Nanobody substitutions at the Psb28 interface

The target is Psb28 from Prochlorococcus, a small protein associated with the assembly of photosystem II. The site combines a strand, its flanking loops and a neighbouring helical face, and the binder is a 120-residue nanobody.

Target sequence: MTKINENVAIQFVKGENEKDQPEIRLFRNLDGKKGKAVYKFYKPKTITLTNYKSVQRMFLIDSEGVLSTKKIDLSISEDHVKEVKSTYNWNSEEEFERFMRFASRYANSLSQN

Starting nanobody: QVQLQESGGGLVQAGGSLRLSCAASGRISGVKLIAWFRQTPGKEREFVAAIHRKVSLTLYADSVKGRLTISRGNAKNTVSLQMNVLKPDDTAVYYCAAIDGLDVDKPAYWGQGTQVTVSS

The two are predicted to dock like this:
Amino acid sequence: MTKINENVAIQFVKGENEKDQPEIRLFRNLDGKKGKAVYKFYKPKTITLTNYKSVQRMFLIDSEGVLSTKKIDLSISEDHVKEVKSTYNWNSEEEFERFMRFASRYANSLSQN
Amino acid sequence: QVQLQESGGGLVQAGGSLRLSCAASGRISGVKLIAWFRQTPGKEREFVAAIHRKVSLTLYADSVKGRLTISRGNAKNTVSLQMNVLKPDDTAVYYCAAIDGLDVDKPAYWGQGTQVTVSS
């Protein structure tokens, strides 16, 4: 009855999991060895007007460990963080496969009925 | 056990647009991604785009970024490929494919394909 895969998460703020599903767009070259994943979070709940300047990385966390990127673009309105766009790059087939294992685990954690 | 049916192929002038559709049926509960591949004579099938069945995740070949858009279709279990600003190099047979594992380049099921021809 208790969920046991709570360690599959995306964080911008240490210890605070993003609750809402991002839009994820991946782009890869023809042989699949290089590419990027662009994550877009609309109105993220963990990033506020009081903490957004301290947000430096997006962390992708699963049972194998942590992947991260510092390529983050924030869109701020007067009263909230409107959007966060972050870009994770891979430069080898092995890095792509590692990323895809995270992405699959994350997608499964969101498919709860 | 998964059936895939492509539609929407045809002849179009360079610079034009075309919308492909793929309908999936059968035992699709294990399918994670629906993808489009394309093939020109004498070459291997080339990955074009994929979309996850449940979450907002899309994957594109870098060569088609910005011109081709994969999305869920209007009907249940359908996927669309919107193709804009078509070039003669886009001429190919386009295949719908179903992926049930982690290897995006090795789909488990294939459709029969639909021809797209872009005239100059």

Residues are numbered sequentially along each chain, without an antibody numbering scheme. All structures and effects on binding here are computed, and none is measured.

The target's strand runs from Glu23 to Arg28, and its helical face from Met100 to Ser111. In the starting model, the binder's CDR2 and the framework after it lie along the strand: Ser56, Thr58, Tyr60 and Asp62 form backbone hydrogen bonds with the target's Ile24, Leu26 and Arg28. In CDR3, Asp105 makes a salt bridge with that same arginine. Every substitution below is in the binder and is made on the best design so far.

1. What Val55Ala produces is weaker predicted binding. Val55, in CDR2, rests against the target's helical Ala107 and Leu110, whereas alanine only grazes these and Gln21. The binder's Lys54 and Ser56 gain contacts with the target's Ser111 and Gln21, but these apparently cannot replace the lost hydrophobic bulk. The starting design stays.

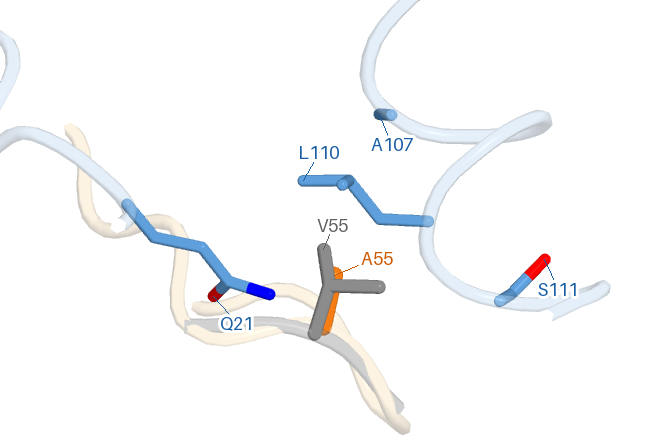
Val55Ala near the target's Gln21, Ala107, Leu110 and Ser111, with the old binder laid onto the new pose, the old side chain gray, the new one orange and target residues blue. Throughout, dashed lines are the polar contacts of just the one model drawn; the text follows the consensus of the predictions, so the two can differ.

2. It would seem that Asp100Tyr leaves predicted affinity higher. Neither side chain at this CDR3 position touches the target consistently. Elsewhere, the binder's Leu102 settles against the target's Met100 and Ala103, and Lys54 reaches Ser111, while His52 leaves Ala107. The benefit is probably indirect, perhaps a reshaping of CDR3 that presents Leu102 to the helix. Tyr100 is carried forward.

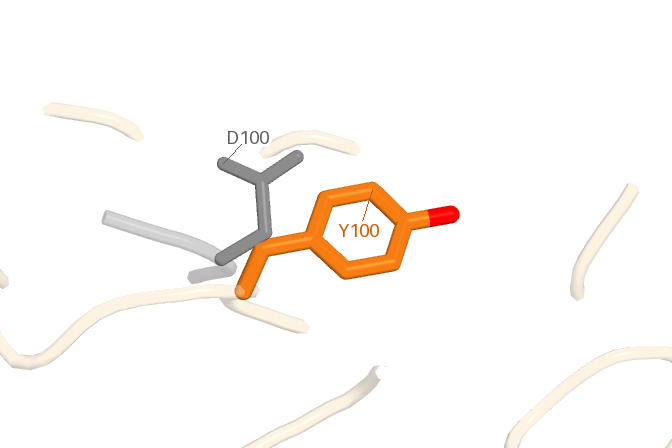
Asp100Tyr, with no target residue close enough to be drawn.

3. Val104Arg is flagged for a large predicted loss of affinity. Valine at this CDR3 position just brushes the target's Arg28, and with arginine the binder can no longer be placed reliably. A long, positive side chain beside a target arginine plausibly brings both repulsion and crowding. Val104 stays.

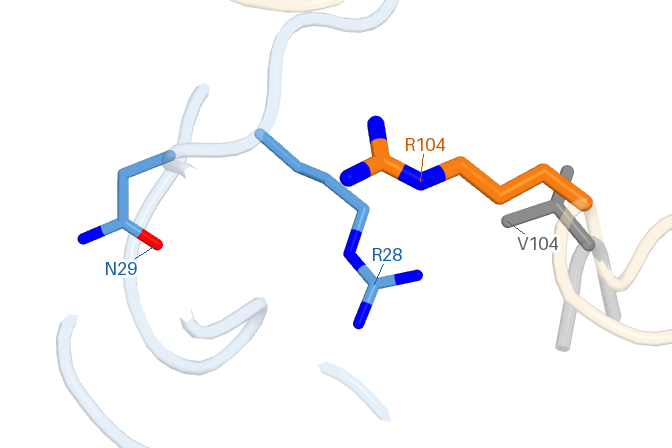
Val104Arg beside the target's Arg28 and Asn29.

4. Following Leu102Glu, the target is predicted to be bound far worse than by the best design so far. Leucine covers the target's Met100, Ala103 and Ser104, while glutamate keeps only a faint touch on Ser104. A carboxylate is costly to strip of water, and this mostly nonpolar patch offers little in return. Contacts regained by the binder's His52 and Leu57 do not rescue the variant, which is dropped.

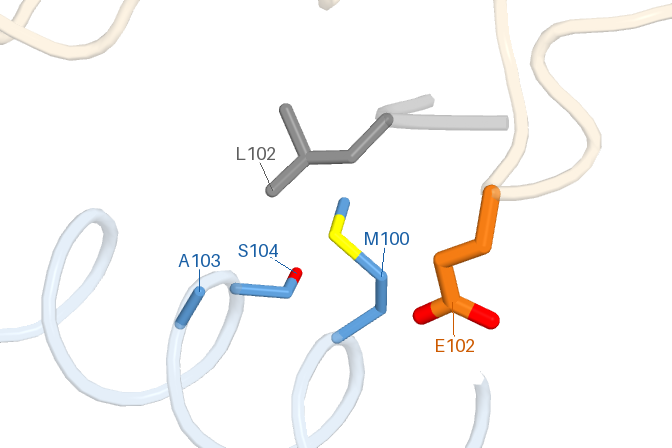
Leu102Glu at the target's Met100, Ala103 and Ser104.

5. Lys32Glu leaves the nanobody about as good a binder, by prediction. Lysine and glutamate alike only skim the target's Asn108 from CDR1. Tolerance of a charge reversal suggests a peripheral position with no important charged partner. Lys32 is retained.

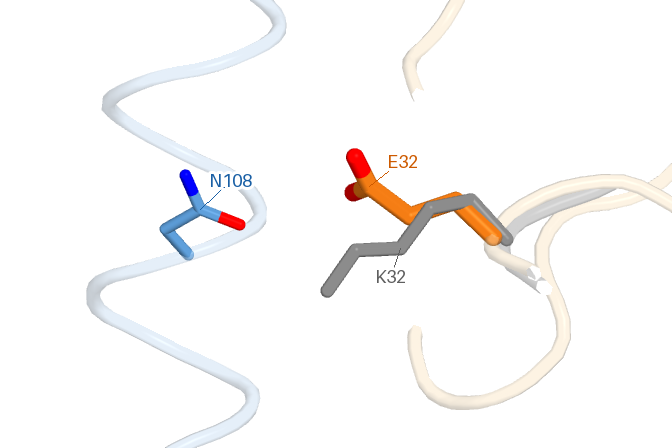
Lys32Glu near the target's Asn108.

6. The Leu57Ile variant is expected to bind more weakly than the best design so far. Both side chains at this CDR2 position lie against the target's Ile24, so the contacts do not explain the loss. Isoleucine branches closer to the backbone, which may fit less well between the target's strand and helix. Leu57 stays.

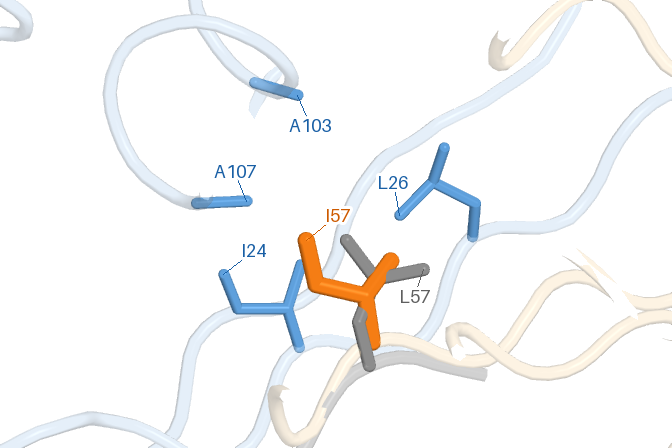
Leu57Ile among the target's Ile24, Leu26, Ala103 and Ala107.

7. Val55Gln/Leu57Asp produces much weaker predicted binding. Beforehand, Val55 leans on the target's Leu110 and Ser111, and Leu57 on its Ile24; afterwards, the model finds no dependable arrangement of the complex. Putting polar and charged groups against largely nonpolar surfaces is a likely cause, although the blame cannot be divided between the substitutions. Neither is kept.

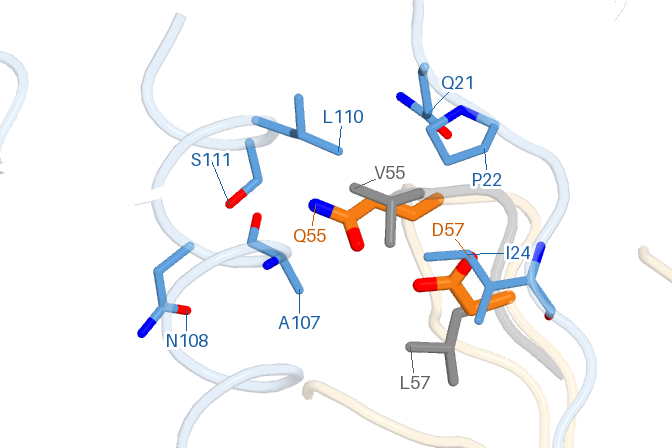
Val55Gln/Leu57Asp laid onto the earlier design's pose, near the target's Gln21, Pro22, Ile24, Ala107, Asn108, Leu110 and Ser111.

8. Ser56Ile/Leu57Phe appears to leave predicted affinity far lower. Ile56 preserves serine's backbone pairing with the target's Ile24, adds a backbone hydrogen bond to Gln21 and touches Glu23. Phe57 extends leucine's contact with Ile24 to Leu26. More contact need not mean a better fit, since bulky side chains may strain the surrounding interface. This step alone cannot say which is responsible, and both are discarded.

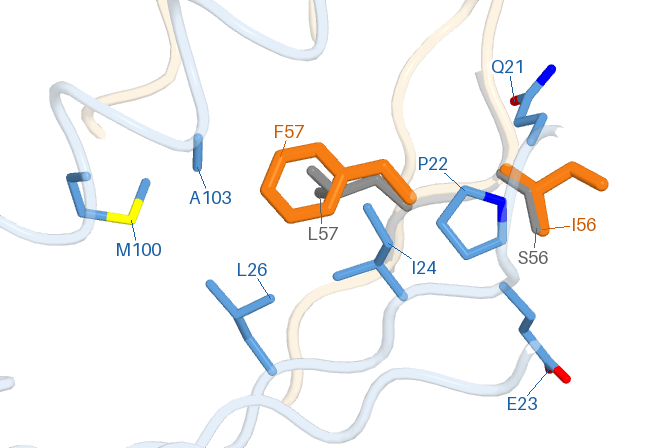
Ser56Ile/Leu57Phe with the target's Gln21, Pro22, Glu23, Ile24, Leu26, Met100 and Ala103.

9. Ile99Leu is flagged for a predicted gain in affinity. This CDR3 residue has no lasting contact with the target before or after, so the contacts offer no explanation. An effect on the loop's own conformation is possible. Leu99 joins Tyr100 in the best design so far.

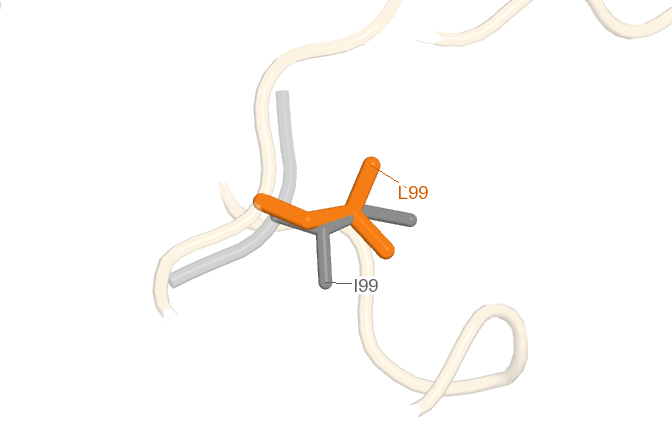
Ile99Leu, with no target residue near enough to be shown.

10. Following Leu57Phe, the target is expected to be bound far worse. The ring again reaches the target's Leu26 as well as Ile24. The binder's Thr58 gains a hydrogen bond to the Ile24 backbone, while Asp105 loses its salt bridge with Arg28. Phenylalanine is thus costly by itself and could account for step 8. Together with step 6, this suggests a space that selects for leucine's shape as well as its hydrophobicity. Leu57 stays.

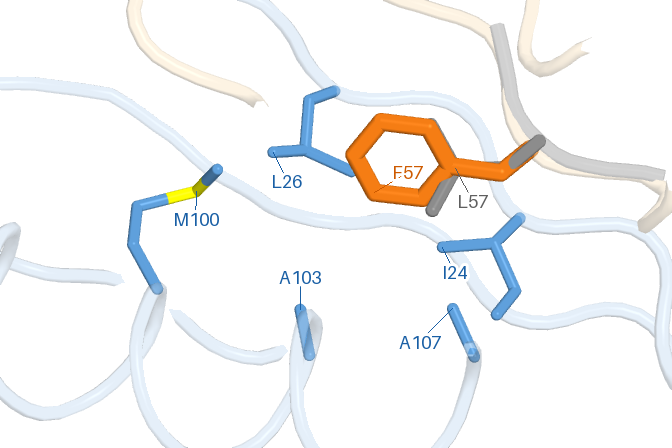
Leu57Phe among the target's Ile24, Leu26, Met100, Ala103 and Ala107.

11. Leu59Phe leaves the nanobody a weaker binder in the model. Leucine, in CDR2, sits against the target's Leu26, and phenylalanine additionally reaches its Met100. The rigid ring may crowd the region where the binder's Leu102 also meets Met100, though the contacts alone do not show this. The substitution is dropped.

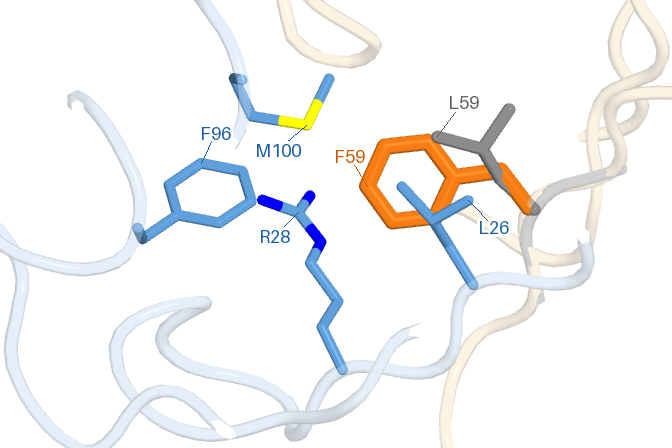
Leu59Phe near the target's Leu26, Arg28, Phe96 and Met100.

12. The Ser56Tyr/Leu102Val variant is predicted to bind much more weakly than the best design so far. Ser56 had paired with the backbone of the target's Ile24, and Leu102 had covered Met100, Ala103 and Ser104. The variant has no trustworthy docked position. Added bulk at the strand or shortened reach at the helix could each be at fault, and neither substitution is kept.

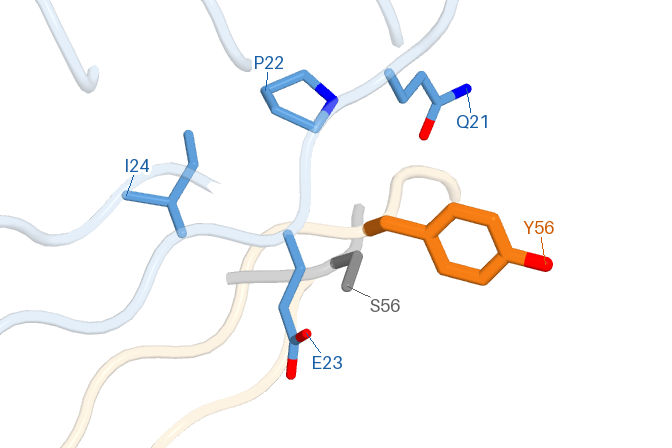
Ser56Tyr beside the target's Gln21, Pro22, Glu23 and Ile24.

13. What Ile28Thr/Thr58Trp produces is tighter predicted binding. The binder's position 28, in CDR1, makes no stable target contact with either residue. Trp58 keeps threonine's backbone bonds to the target's Ile24 and Leu26 and lays its ring against Glu23 and Arg25. The binder's Ser56 also gains a hydrogen bond to Gln21 and contact with Glu23. Neighbouring side chains on a strand point in opposite directions, so Trp58 lies on the other face from Leu57 and Leu59, where a broad ring can cover long, charged side chains. That is an appealing explanation, but neither substitution is tested alone. Both are carried forward.

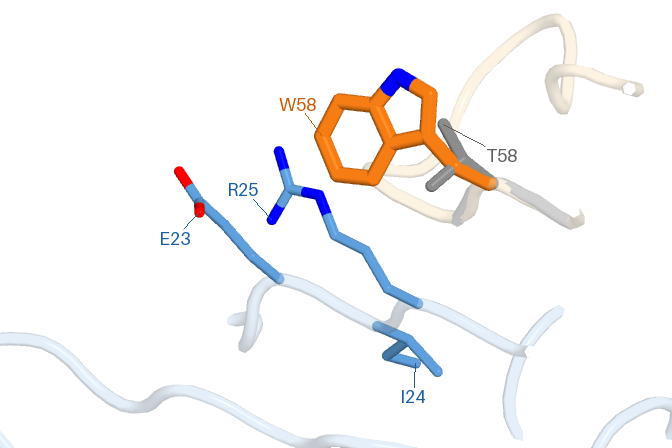
Thr58Trp against the target's Glu23, Ile24 and Arg25.

14. It would seem that Leu102Val leaves predicted affinity much lower. Valine still meets the target's Met100 and Ser104 but loses leucine's contact with Ala103. Being nonpolar is apparently insufficient without the length to fill this patch, and this substitution could by itself explain step 12. Leu102 stays.

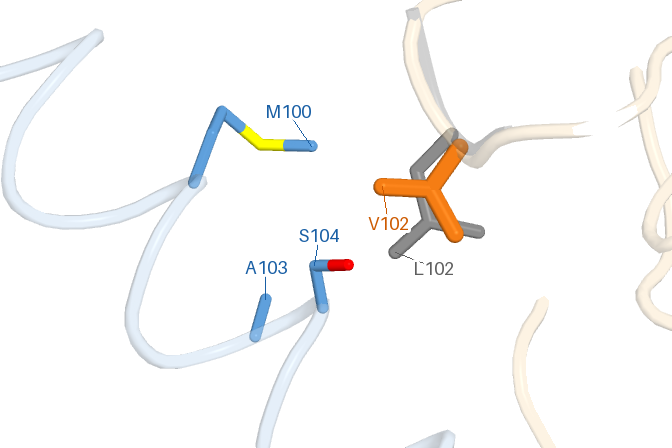
Leu102Val at the target's Met100, Ala103 and Ser104.

15. Leu59Met is flagged as making little difference to predicted affinity. Methionine takes over leucine's contact with the target's Leu26, and its flexible chain may adapt where phenylalanine's ring cannot. The binder's Val55 regains Ala107, while Val104 and Asp105 lose their contacts with the target's Arg28. The salt bridge may therefore be dispensable, which cautions against blaming step 10 on its loss. Leu59 is retained.

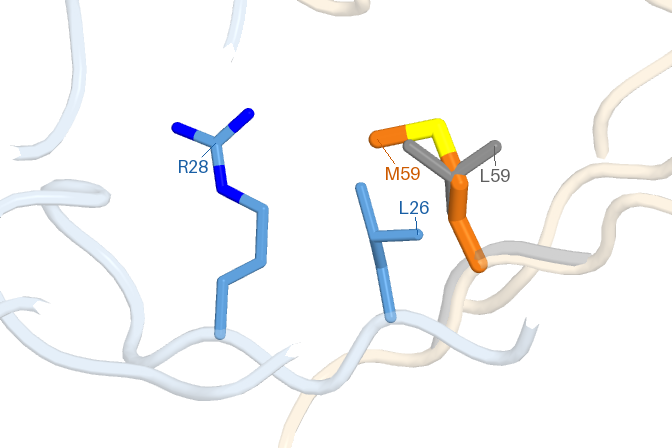
Leu59Met near the target's Leu26 and Arg28.

16. Following Leu102Ala, the target is predicted to be bound far worse. Alanine loses the target's Ala103 and scarcely reaches Met100 and Ser104. The binder's Val104 also slips from Arg28, while Val55 picks up Ala107. As with glutamate and valine, the likely problem is a helical patch left poorly covered. The variant is discarded.

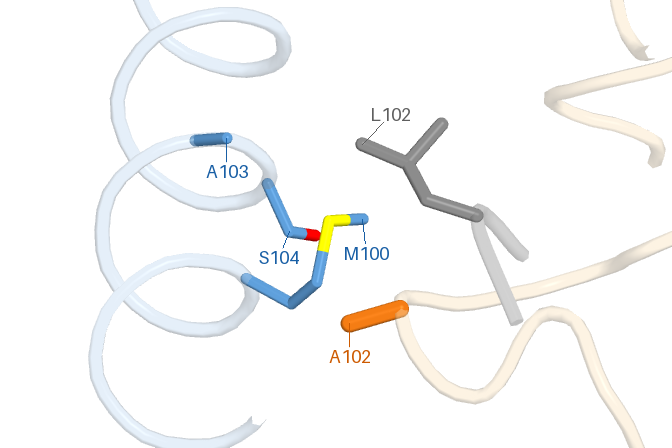
Leu102Ala facing the target's Met100, Ala103 and Ser104.

17. Leu57Pro leaves the nanobody a far weaker binder, by prediction. Leucine's contact with the target's Ile24 gives way to a complex that cannot be modelled with confidence. Proline lacks leucine's reach and constrains the backbone, which probably disturbs the pairing made by Ser56 and Trp58 on either side. Leu57 stays.

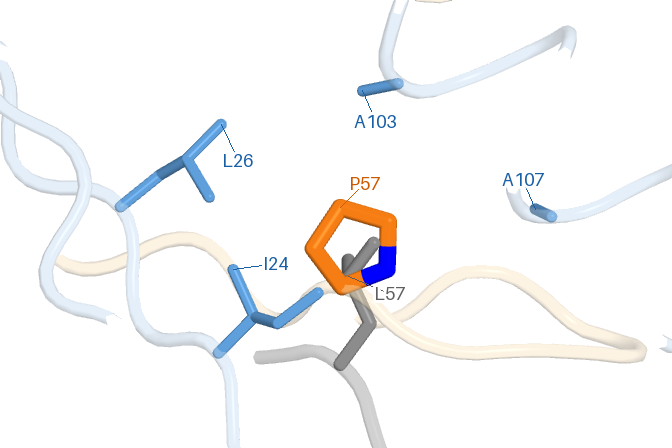
Leu57Pro among the target's Ile24, Leu26, Ala103 and Ala107.

The best design overall comes from step 13 and carries Ile28Thr/Thr58Trp/Ile99Leu/Asp100Tyr. Its interface is modelled with confidence, and it is predicted to bind far better than the starting nanobody.

Final sequence: QVQLQESGGGLVQAGGSLRLSCAASGRTSGVKLIAWFRQTPGKEREFVAAIHRKVSLWLYADSVKGRLTISRGNAKNTVSLQMNVLKPDDTAVYYCAALYGLDVDKPAYWGQGTQVTVSS

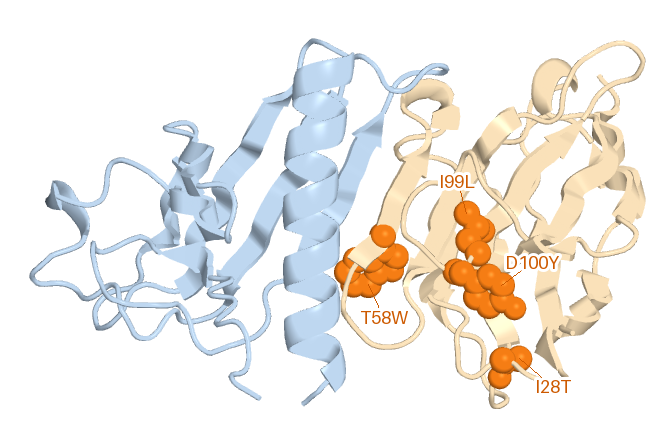
The whole final complex, with the target pale blue, the binder pale orange and the side chains that differ from the start as orange spheres.

The predictions favor a binder that pairs its backbone with the target's Ile24, Leu26 and Arg28 through positions 56, 58, 60 and 62, supported by closely fitted nonpolar side chains. They favor leucine at 57 against Ile24, leucine at 102 against the target's Met100, Ala103 and Ser104, valine over alanine at 55 near Leu110, and leucine or methionine at 59 against Leu26. Tryptophan at 58 suits Glu23 and Arg25, although its gain comes jointly with Thr28. The binder's Leu99 and Tyr100 appear to help without touching the target, and position 32 accepts either charge.

The models argue against phenylalanine at 57 or 59, isoleucine or proline at 57, polar residues at 55 and 57 together, shorter or acidic side chains at 102, and arginine at 104 beside the target's Arg28. Where the binder meets the target's strand and helix together, they favor the right shape over additional contact.